# Fitting a nanobody to an AlpA family regulator

A protein surface that mixes arginines, nonpolar side chains and exposed loop backbone poses a chemical problem: a partner must cover it closely while compensating polar groups for the water they lose. The target here, an AlpA family transcriptional regulator from Rhodobacterales, presents such a site.

Target sequence: MTQLQRLGVNDSTAARMIGVTKAEFLAMVRTGTMPQPRPLGPGILRWRVADLDDALRPPRFEAEEFEP

Starting nanobody (VHH): QVQLQESGGGLVQPGGSLRLSCTASESFYDIYVVGWYRQISGKERELVARIYSADSETDYSDSVKGRFTITRDNTKNTVYLQMNSLKRGDTAVYYCNAKDGFGRNIKDIWGQGTQVTVSS

Predicted starting complex, target first:
Amino acid sequence: MTQLQRLGVNDSTAARMIGVTKAEFLAMVRTGTMPQPRPLGPGILRWRVADLDDALRPPRFEAEEFEP
Amino acid sequence: QVQLQESGGGLVQPGGSLRLSCTASESFYDIYVVGWYRQISGKERELVARIYSADSETDYSDSVKGRFTITRDNTKNTVYLQMNSLKRGDTAVYYCNAKDGFGRNIKDIWGQGTQVTVSS
Repeated sequence: MTQLQRLGVNDSTAARMIGVTKAEFLAMVRTGTMPQPRPLGPGILRWRVADLDDALRPPRFEAEEFEP
Repeated sequence: QVQLQESGGGLVQPGGSLRLSCTASESFYDIYVVGWYRQISGKERELVARIYSADSETDYSDSVKGRFTITRDNTKNTVYLQMNSLKRGDTAVYYCNAKDGFGRNIKDIWGQGTQVTVSS
């Protein structure tokens, strides 16, 4: 049985999960390094945890560039 | 897939104004910047103006500063380029561009272009 976990987090929690300051996180959001938040209502912005995890994954292999 | 539709181009006299619109086909949560580029006949496509989603900061090329203004209306998924004090040198095809995604999965989305002609 998996434990329930948050699906979305605010900017402060996202920054802590990534291991950076909030200012650093928001700068990465501005430039596309980190994902854009989901607007859920007035003044309510949440980052999907799945997107934060995906942003930290290793570079994707492009089949035409990989030569074992 | 997101699609961009430009409108508002046309023929205008020097000193005139036009407003270009770039409307996205659906709401997009991952677009981090939208910009206008132009291609003057015989030249490479060049940045005109762009607006960032996170903080609404804008950048303009030196050739249009003070004359052009980029704005965004999120309720309409639309970015506007207000072009004032148009000069013959502004004649070009204007393209809307959006950068969609994050990290290593960023895609450029281009519109089809809209012609702006400044001529007396």

All structures and binding outcomes are computational estimates, and none has been measured. Numbering is sequential along each chain and follows no antibody scheme. Residues belong to the binder unless marked as the target's. Each trial modifies the parent sequence, the best design up to that point.

## Tyr29His/Tyr32Asn

In CDR1, Tyr29 rests on target Pro39, and Tyr32 covers target Thr31, Gly32 and Gln36. After the substitutions, the interface is predicted to be less stable, and the parent stays. The variant cannot be placed reliably; smaller side chains may sacrifice packing that this parent needs.

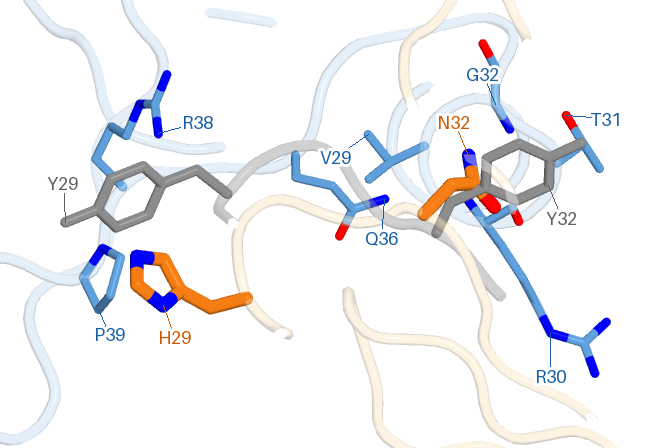
Tyr29His/Tyr32Asn near target Gln36 and Pro39, with old side chains gray, new ones orange and target residues blue. Throughout, dashed lines are the polar contacts of just the one model drawn; the text follows the consensus of the predictions, so the two can differ.

## Phe102Tyr/Gly103Tyr

In CDR3, Phe102 lies against target Met34, Pro35, Asp51, Asp54 and Ala55, while Gly103 shares a backbone hydrogen bond with target Gly32. Following the substitutions, predicted binding is greatly reduced, so neither is kept. No dependable pose emerges. A buried hydroxyl or an added ring could disturb the fit.

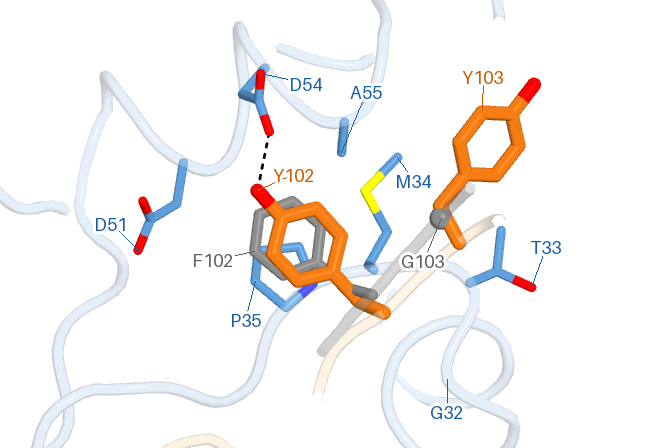
Phe102Tyr/Gly103Tyr beside target Gly32, Met34 and Pro35.

## Asp55Gly/Phe102Tyr

Asp55 in CDR2 forms a salt bridge with target Arg30, and Phe102 covers the patch around target Met34. With these substitutions in the binder, predicted affinity falls, and the parent stands. The geometry is uncertain, but losing the charge pair or making position 102 more polar could be responsible.

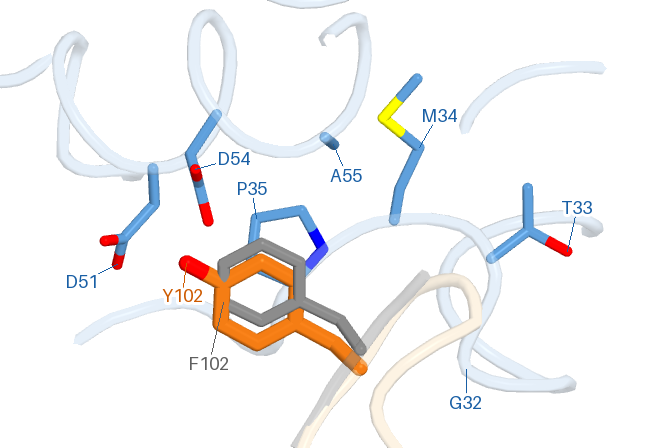
Phe102Tyr, overlaid on the parent's pose, near target Met34 and Pro35.

## Ile31Glu/Tyr32Phe

Ile31 in CDR1 only grazes target Gln36, whereas Tyr32 lies across target Thr31, Gly32 and Gln36. This variant is predicted to bind about as strongly as the parent, which is retained. Glu31 remains peripheral and Phe32 keeps the same contacts, suggesting that the tyrosine hydroxyl contributes little.

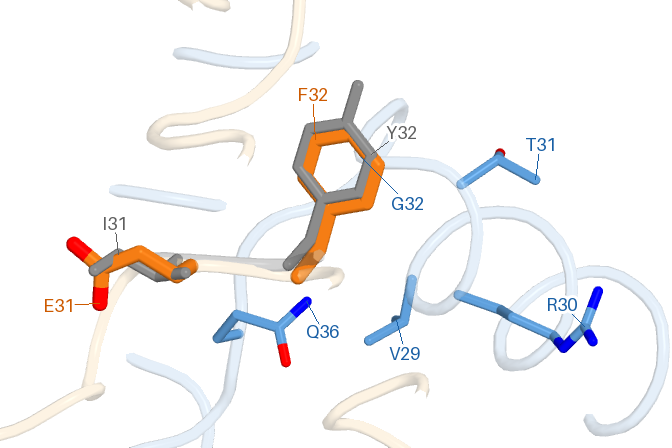
Ile31Glu/Tyr32Phe beside target Thr31, Gly32 and Gln36.

## Asp30Tyr/Phe102Lys

Asp30 in CDR1 makes a salt bridge with target Arg38, and Phe102 meets target Met34 and Pro35. The expected effect on affinity is strongly detrimental, and the pair is dropped. No reliable pose is found. Tyrosine cannot supply the negative charge, and lysine may suit nonpolar neighbors poorly.

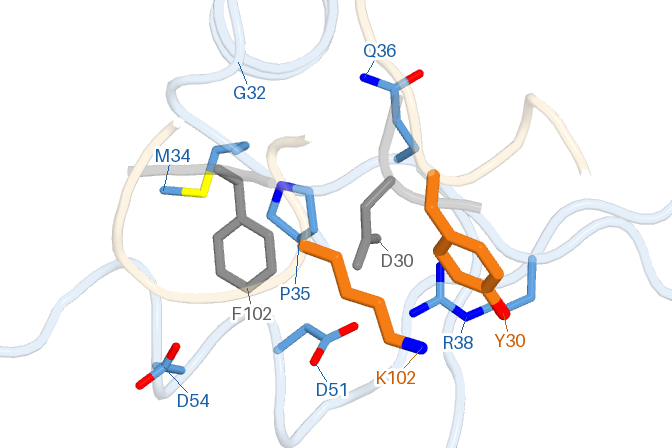
Asp30Tyr/Phe102Lys, overlaid on the parent's pose, near target Arg38 and Met34.

## Asp30Tyr/Arg104Lys

Asp30 pairs with target Arg38. Arg104 in CDR3 hydrogen-bonds to the backbone of target Asp54, Arg57 and Pro58 and rests on target Pro58 and Pro59. The substituted interface is predicted to be far less stable, so the parent remains. Placement is unresolved, though removal of the Asp30 charge, shared with the preceding trial, is a plausible cause.

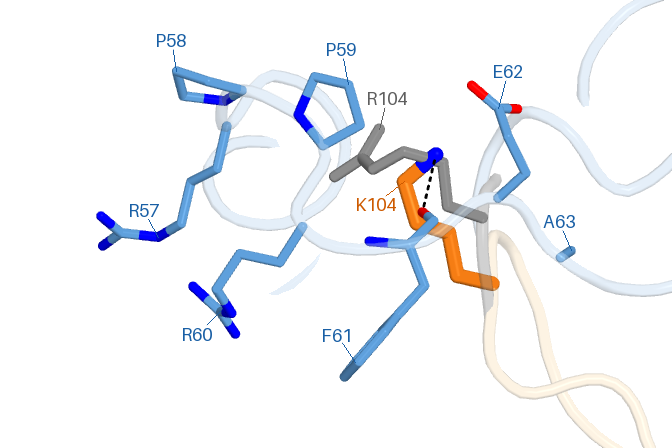
Arg104Lys near target Arg57, Pro58 and Pro59.

## Tyr52Phe/Ser53Arg/Asp55Glu/Arg104Tyr

In CDR2, Tyr52 and Asp55 engage target Arg30 and Ser53 brushes target Gln36; Arg104 reaches the backbone around target Pro58. Following these substitutions, computed binding is reduced, and none is adopted. Without a trustworthy pose, the contacts cannot explain the loss.

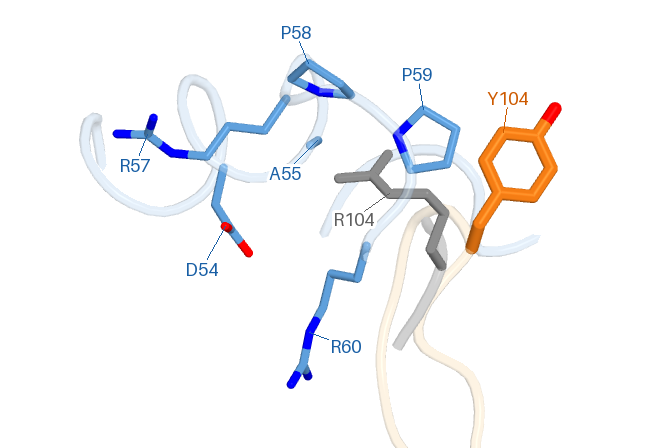
Arg104Tyr, overlaid on the parent's pose, near target Pro58 and Pro59.

## Tyr32Trp/Tyr52Phe/Asp55Ser/Glu57Gly

Tyr32 covers the region around target Gly32. Tyr52 and Asp55 contact target Arg30, which Glu57 in CDR2 scarcely reaches. When these substitutions enter the binder, predicted affinity falls sharply, and the parent is kept. The arrangement is uncertain; tryptophan's bulk or the missing acidic groups may contribute.

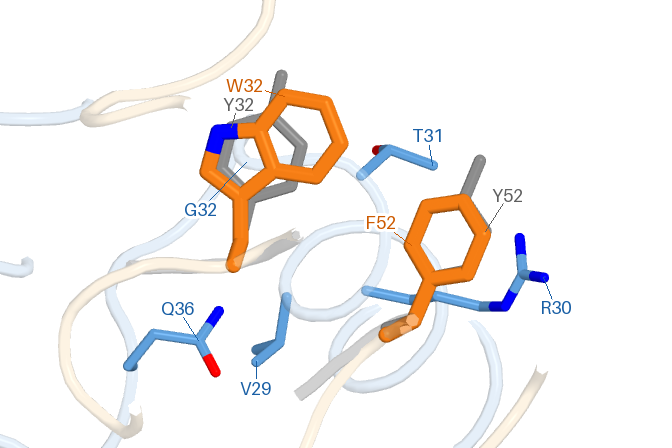
Tyr32Trp/Tyr52Phe, overlaid on the parent's pose, near target Arg30 and Gly32.

## Tyr29His/Ser53Met/Ala54Val/Glu57Leu

Tyr29 rests on target Pro39. The others make only glancing contact: Ser53 with target Gln36, Ala54 with target Val29, Arg30 and Gln36, and Glu57 with target Arg30. This variant is predicted to bind more strongly and becomes the parent sequence.

His29 now touches and hydrogen-bonds to target Arg38. Val54 fits against target Val29, Pro37 and Trp47, Leu57 lies along target Arg30, and Met53 stays peripheral. Added nonpolar burial probably helps, since even arginine offers a hydrocarbon stem for packing, but no single substitution can be credited.

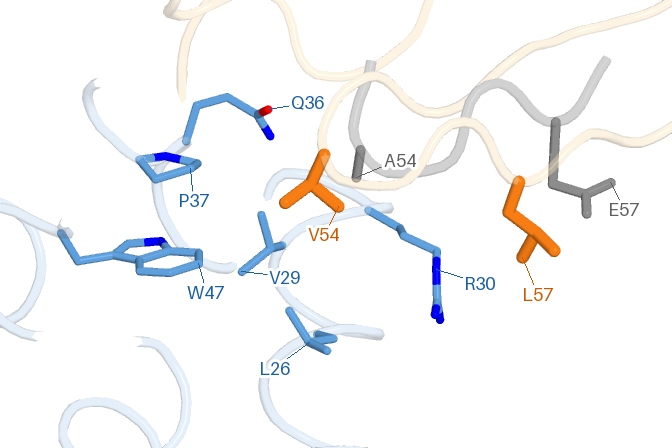
Ala54Val/Glu57Leu near target Val29, Arg30, Pro37 and Trp47.

## Tyr32Asn/Phe102Leu

Tyr32 still covers target Thr31, Gly32 and Gln36, and Phe102 the patch around target Met34. After the substitutions, the interface is modelled as more stable, and both are carried forward.

Asn32 hydrogen-bonds to target Gln36, and Leu102 contacts target Gly32, Met34 and Pro35. Val54 additionally reaches target Leu26, while Asp55 loses its packing against target Arg30. Smaller side chains may let the binder settle differently. His29 and Asn32, unfavorable together in the starting design, now both belong to the parent, suggesting that their value depends on their surroundings.

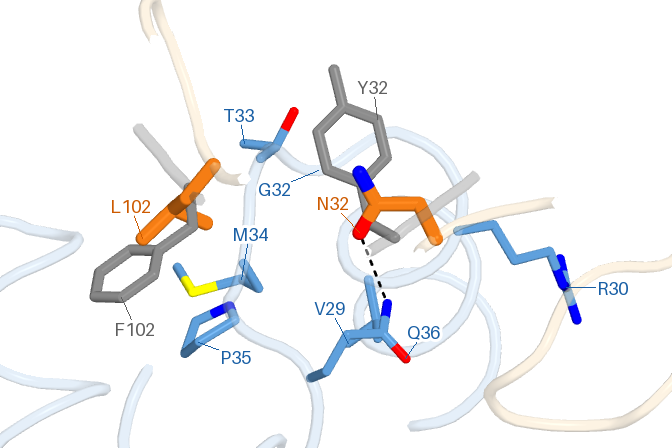
Tyr32Asn/Phe102Leu beside target Met34, Pro35 and Gln36.

## His29Tyr/Val54Gly

His29 hydrogen-bonds to target Arg38, and Val54 sits among target Leu26, Val29, Pro37 and Trp47. The predicted effect on affinity is severely detrimental, leaving the parent in place. No clear pose results, but glycine would presumably leave the hydrophobic patch uncovered.

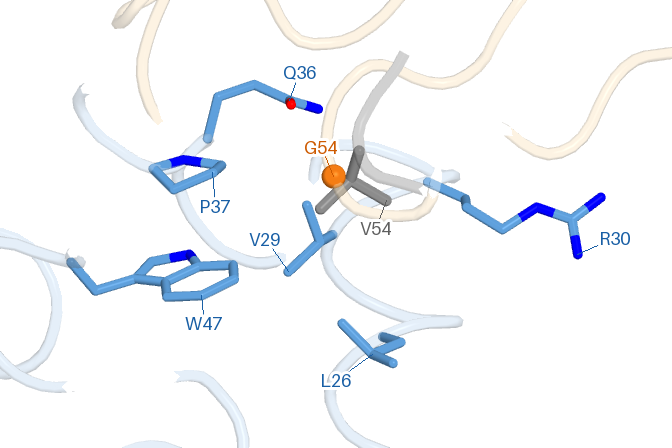
Val54Gly near target Leu26, Val29, Pro37 and Trp47.

## Asn32Tyr/Leu57Glu

These substitutions restore starting residues where Asn32 bonds to target Gln36 and Leu57 lies along target Arg30. Following them, predicted binding is much reduced, and both are discarded. The pose is undetermined. Glutamate could attract arginine in principle, but it hardly reached this one before, so leucine's packing may be worth more.

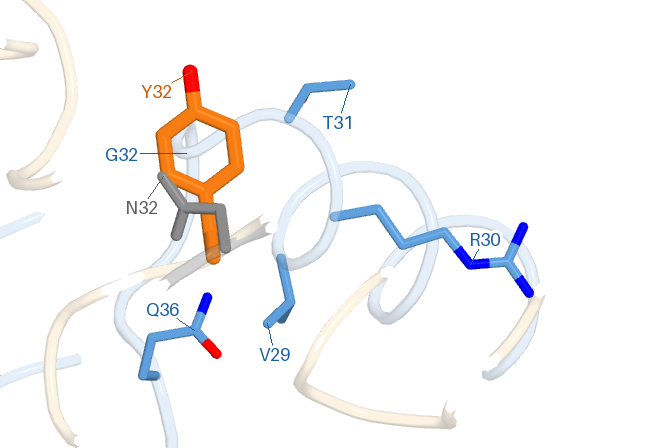
Asn32Tyr beside target Thr31, Gly32 and Gln36.

## Val54Phe/Leu102Tyr

Val54 occupies the patch by target Trp47, and Leu102 meets target Gly32, Met34 and Pro35. With both rings introduced, computed affinity drops steeply, and the parent stays. No pose is dependable, although phenylalanine may overfill valine's space, and Tyr102 again accompanies a loss.

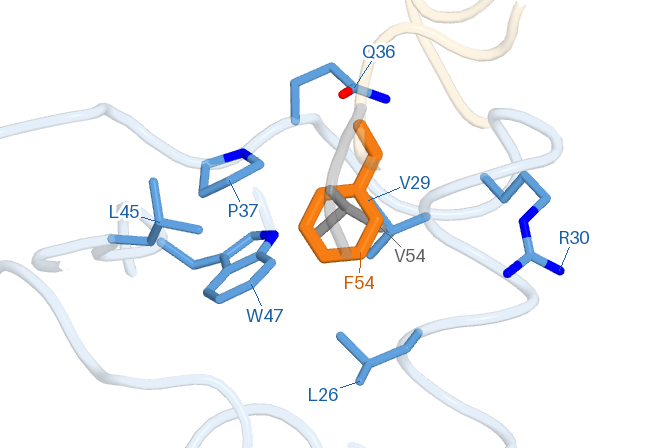
Val54Phe near target Leu26, Pro37 and Trp47.

## Asp30His/Tyr52Gln/Leu102Thr/Gly103His

Asp30 and Tyr52 engage target Arg38 and Arg30, respectively, while Leu102 and Gly103 hold the loop at target Gly32. This variant is expected to bind far more weakly and is set aside. With several contact regions altered and no settled pose, the cause cannot be isolated.

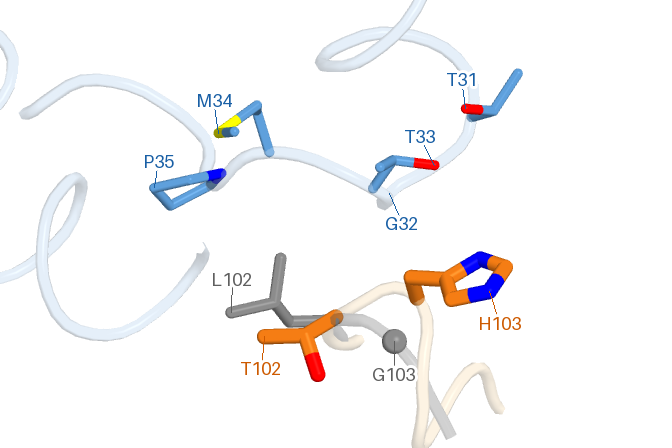
Leu102Thr/Gly103His, overlaid on the parent's pose, near target Gly32 and Pro35.

## Asp30Trp/Tyr52Ser

Asp30 pairs with target Arg38, and the Tyr52 ring rests against target Arg30. The modelled effect on affinity is strongly detrimental, so the parent continues. Placement is uncertain, but both arginines plausibly lose a partner, one a countercharge and the other a packing surface.

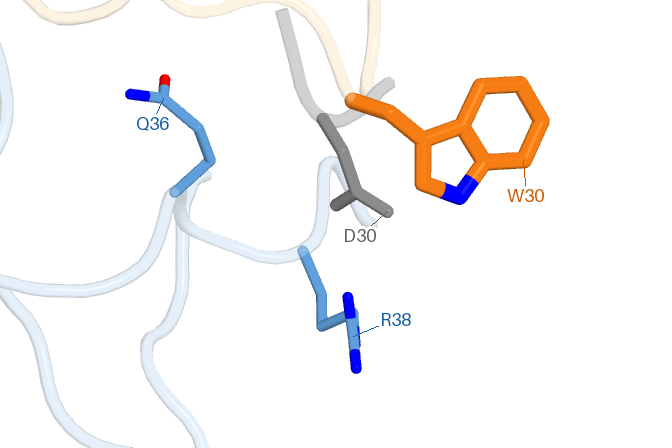
Asp30Trp, overlaid on the parent's pose, near target Gln36 and Arg38.

## Gly103Gln/Arg104Pro

Gly103 shares its backbone hydrogen bond with target Gly32, while Arg104 has no persistent target contact in this parent. The substituted interface is predicted to be more stable, and the variant becomes the parent sequence.

Gln103 keeps the backbone bond, packs against target Gly32 and adds a hydrogen bond to the backbone of target Thr31. Pro104 only skims target Pro59 but may stiffen CDR3. These changes apparently outweigh losing the His29 hydrogen bond to target Arg38 and the Leu102 contact with target Met34.

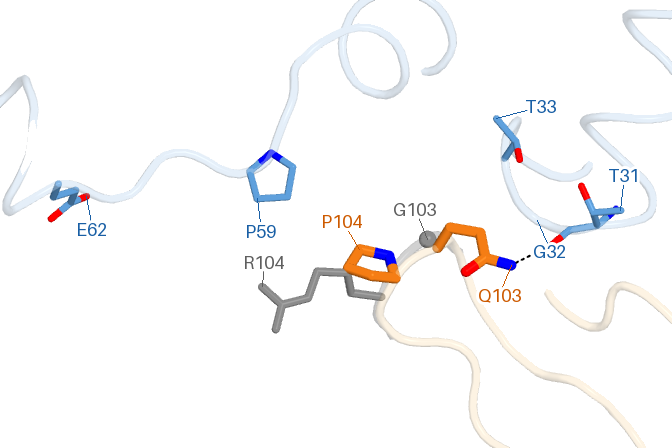
Gly103Gln/Arg104Pro near target Thr31, Gly32 and Pro59.

## Leu102Thr/Ile106Phe

Leu102 rests on target Gly32 and Pro35, and Ile106 in CDR3 lightly touches target Thr31 and Gly32. Following the substitutions, predicted binding is greatly reduced, and neither is retained.

Phe106 packs against target Thr31 and Gly32, but Thr102 makes no lasting contact and Gln103 loses its hydrogen bonds. Asn32 now bonds to the backbone of target Val29 and merely rests against target Gln36. The added packing seems a poor exchange for the disrupted loop contacts.

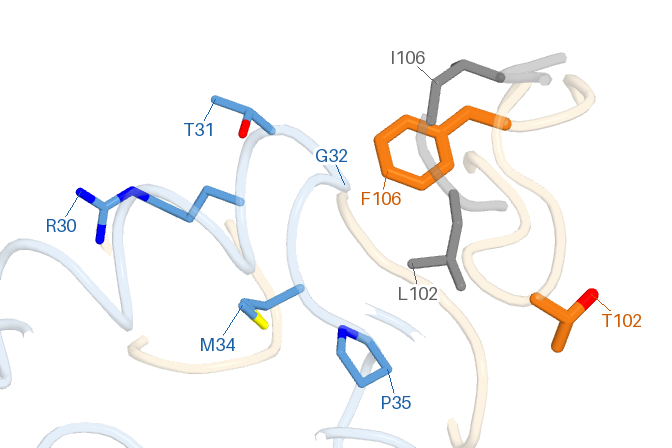
Leu102Thr/Ile106Phe beside target Thr31, Gly32 and Pro35.

## Leu57Tyr/Pro104Lys

Leu57 lies along target Arg30, and Pro104 grazes target Pro59. With these substitutions, expected affinity falls sharply, and the parent stands.

Tyr57 still contacts target Arg30, while Lys104 finds no stable partner. Asn32 gains packing against target Gln36, but Leu102 leaves target Gly32 and Gln103 loses its bond to target Thr31. Removing proline may loosen CDR3, although the larger Tyr57 could also shift the binder.

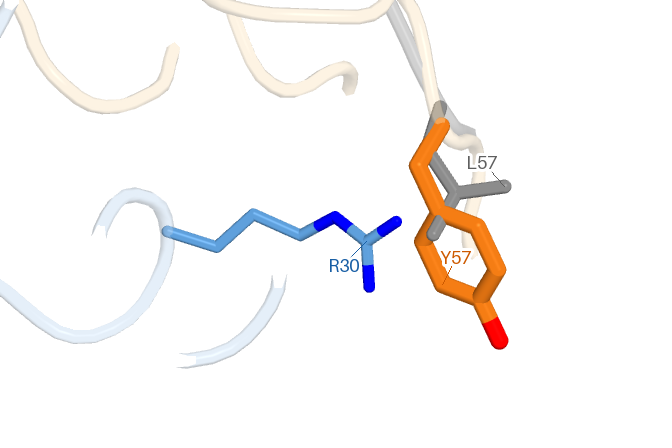
Leu57Tyr beside target Arg30.

## Tyr29His/Tyr32Asn/Ser53Met/Ala54Val/Glu57Leu/Phe102Leu/Gly103Gln/Arg104Pro

The best design overall carries these substitutions. It is predicted to bind far better than the starting nanobody, and its interface is modelled with confidence.

Final sequence: QVQLQESGGGLVQPGGSLRLSCTASESFHDINVVGWYRQISGKERELVARIYMVDSLTDYSDSVKGRFTITRDNTKNTVYLQMNSLKRGDTAVYYCNAKDGLQPNIKDIWGQGTQVTVSS

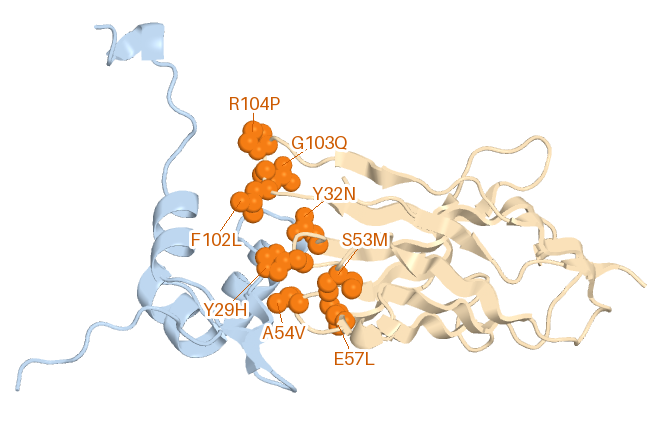
The final complex, with the target pale blue, the binder pale orange and side chains that differ from the start as orange spheres.

## What this target wants from a binder

Because substitutions were always combined, preferences at single positions are inferences. The predictions favor a compact hydrophobic residue, Val54, against target Leu26, Val29, Pro37 and Trp47. They also favor giving the arginines both charge and packing partners: Asp55, Tyr52 and Leu57 for target Arg30, and His29 for target Arg38, probably with Asp30. The Asp30 salt bridge is not among the final modelled contacts, yet every variant replacing that residue fares far worse.

Along the target's loop, the predictions favor a small amide, Asn32, for target Gln36, a nonpolar Leu102 on target Gly32 and Pro35, and Gln103 bonding to the backbone of target Thr31 and Gly32, perhaps steadied by Pro104. They argue against glycine or a large ring at binder position 54, polar or charged side chains at 102, aromatic rings at 103, and removal of the acids at 30 and 55.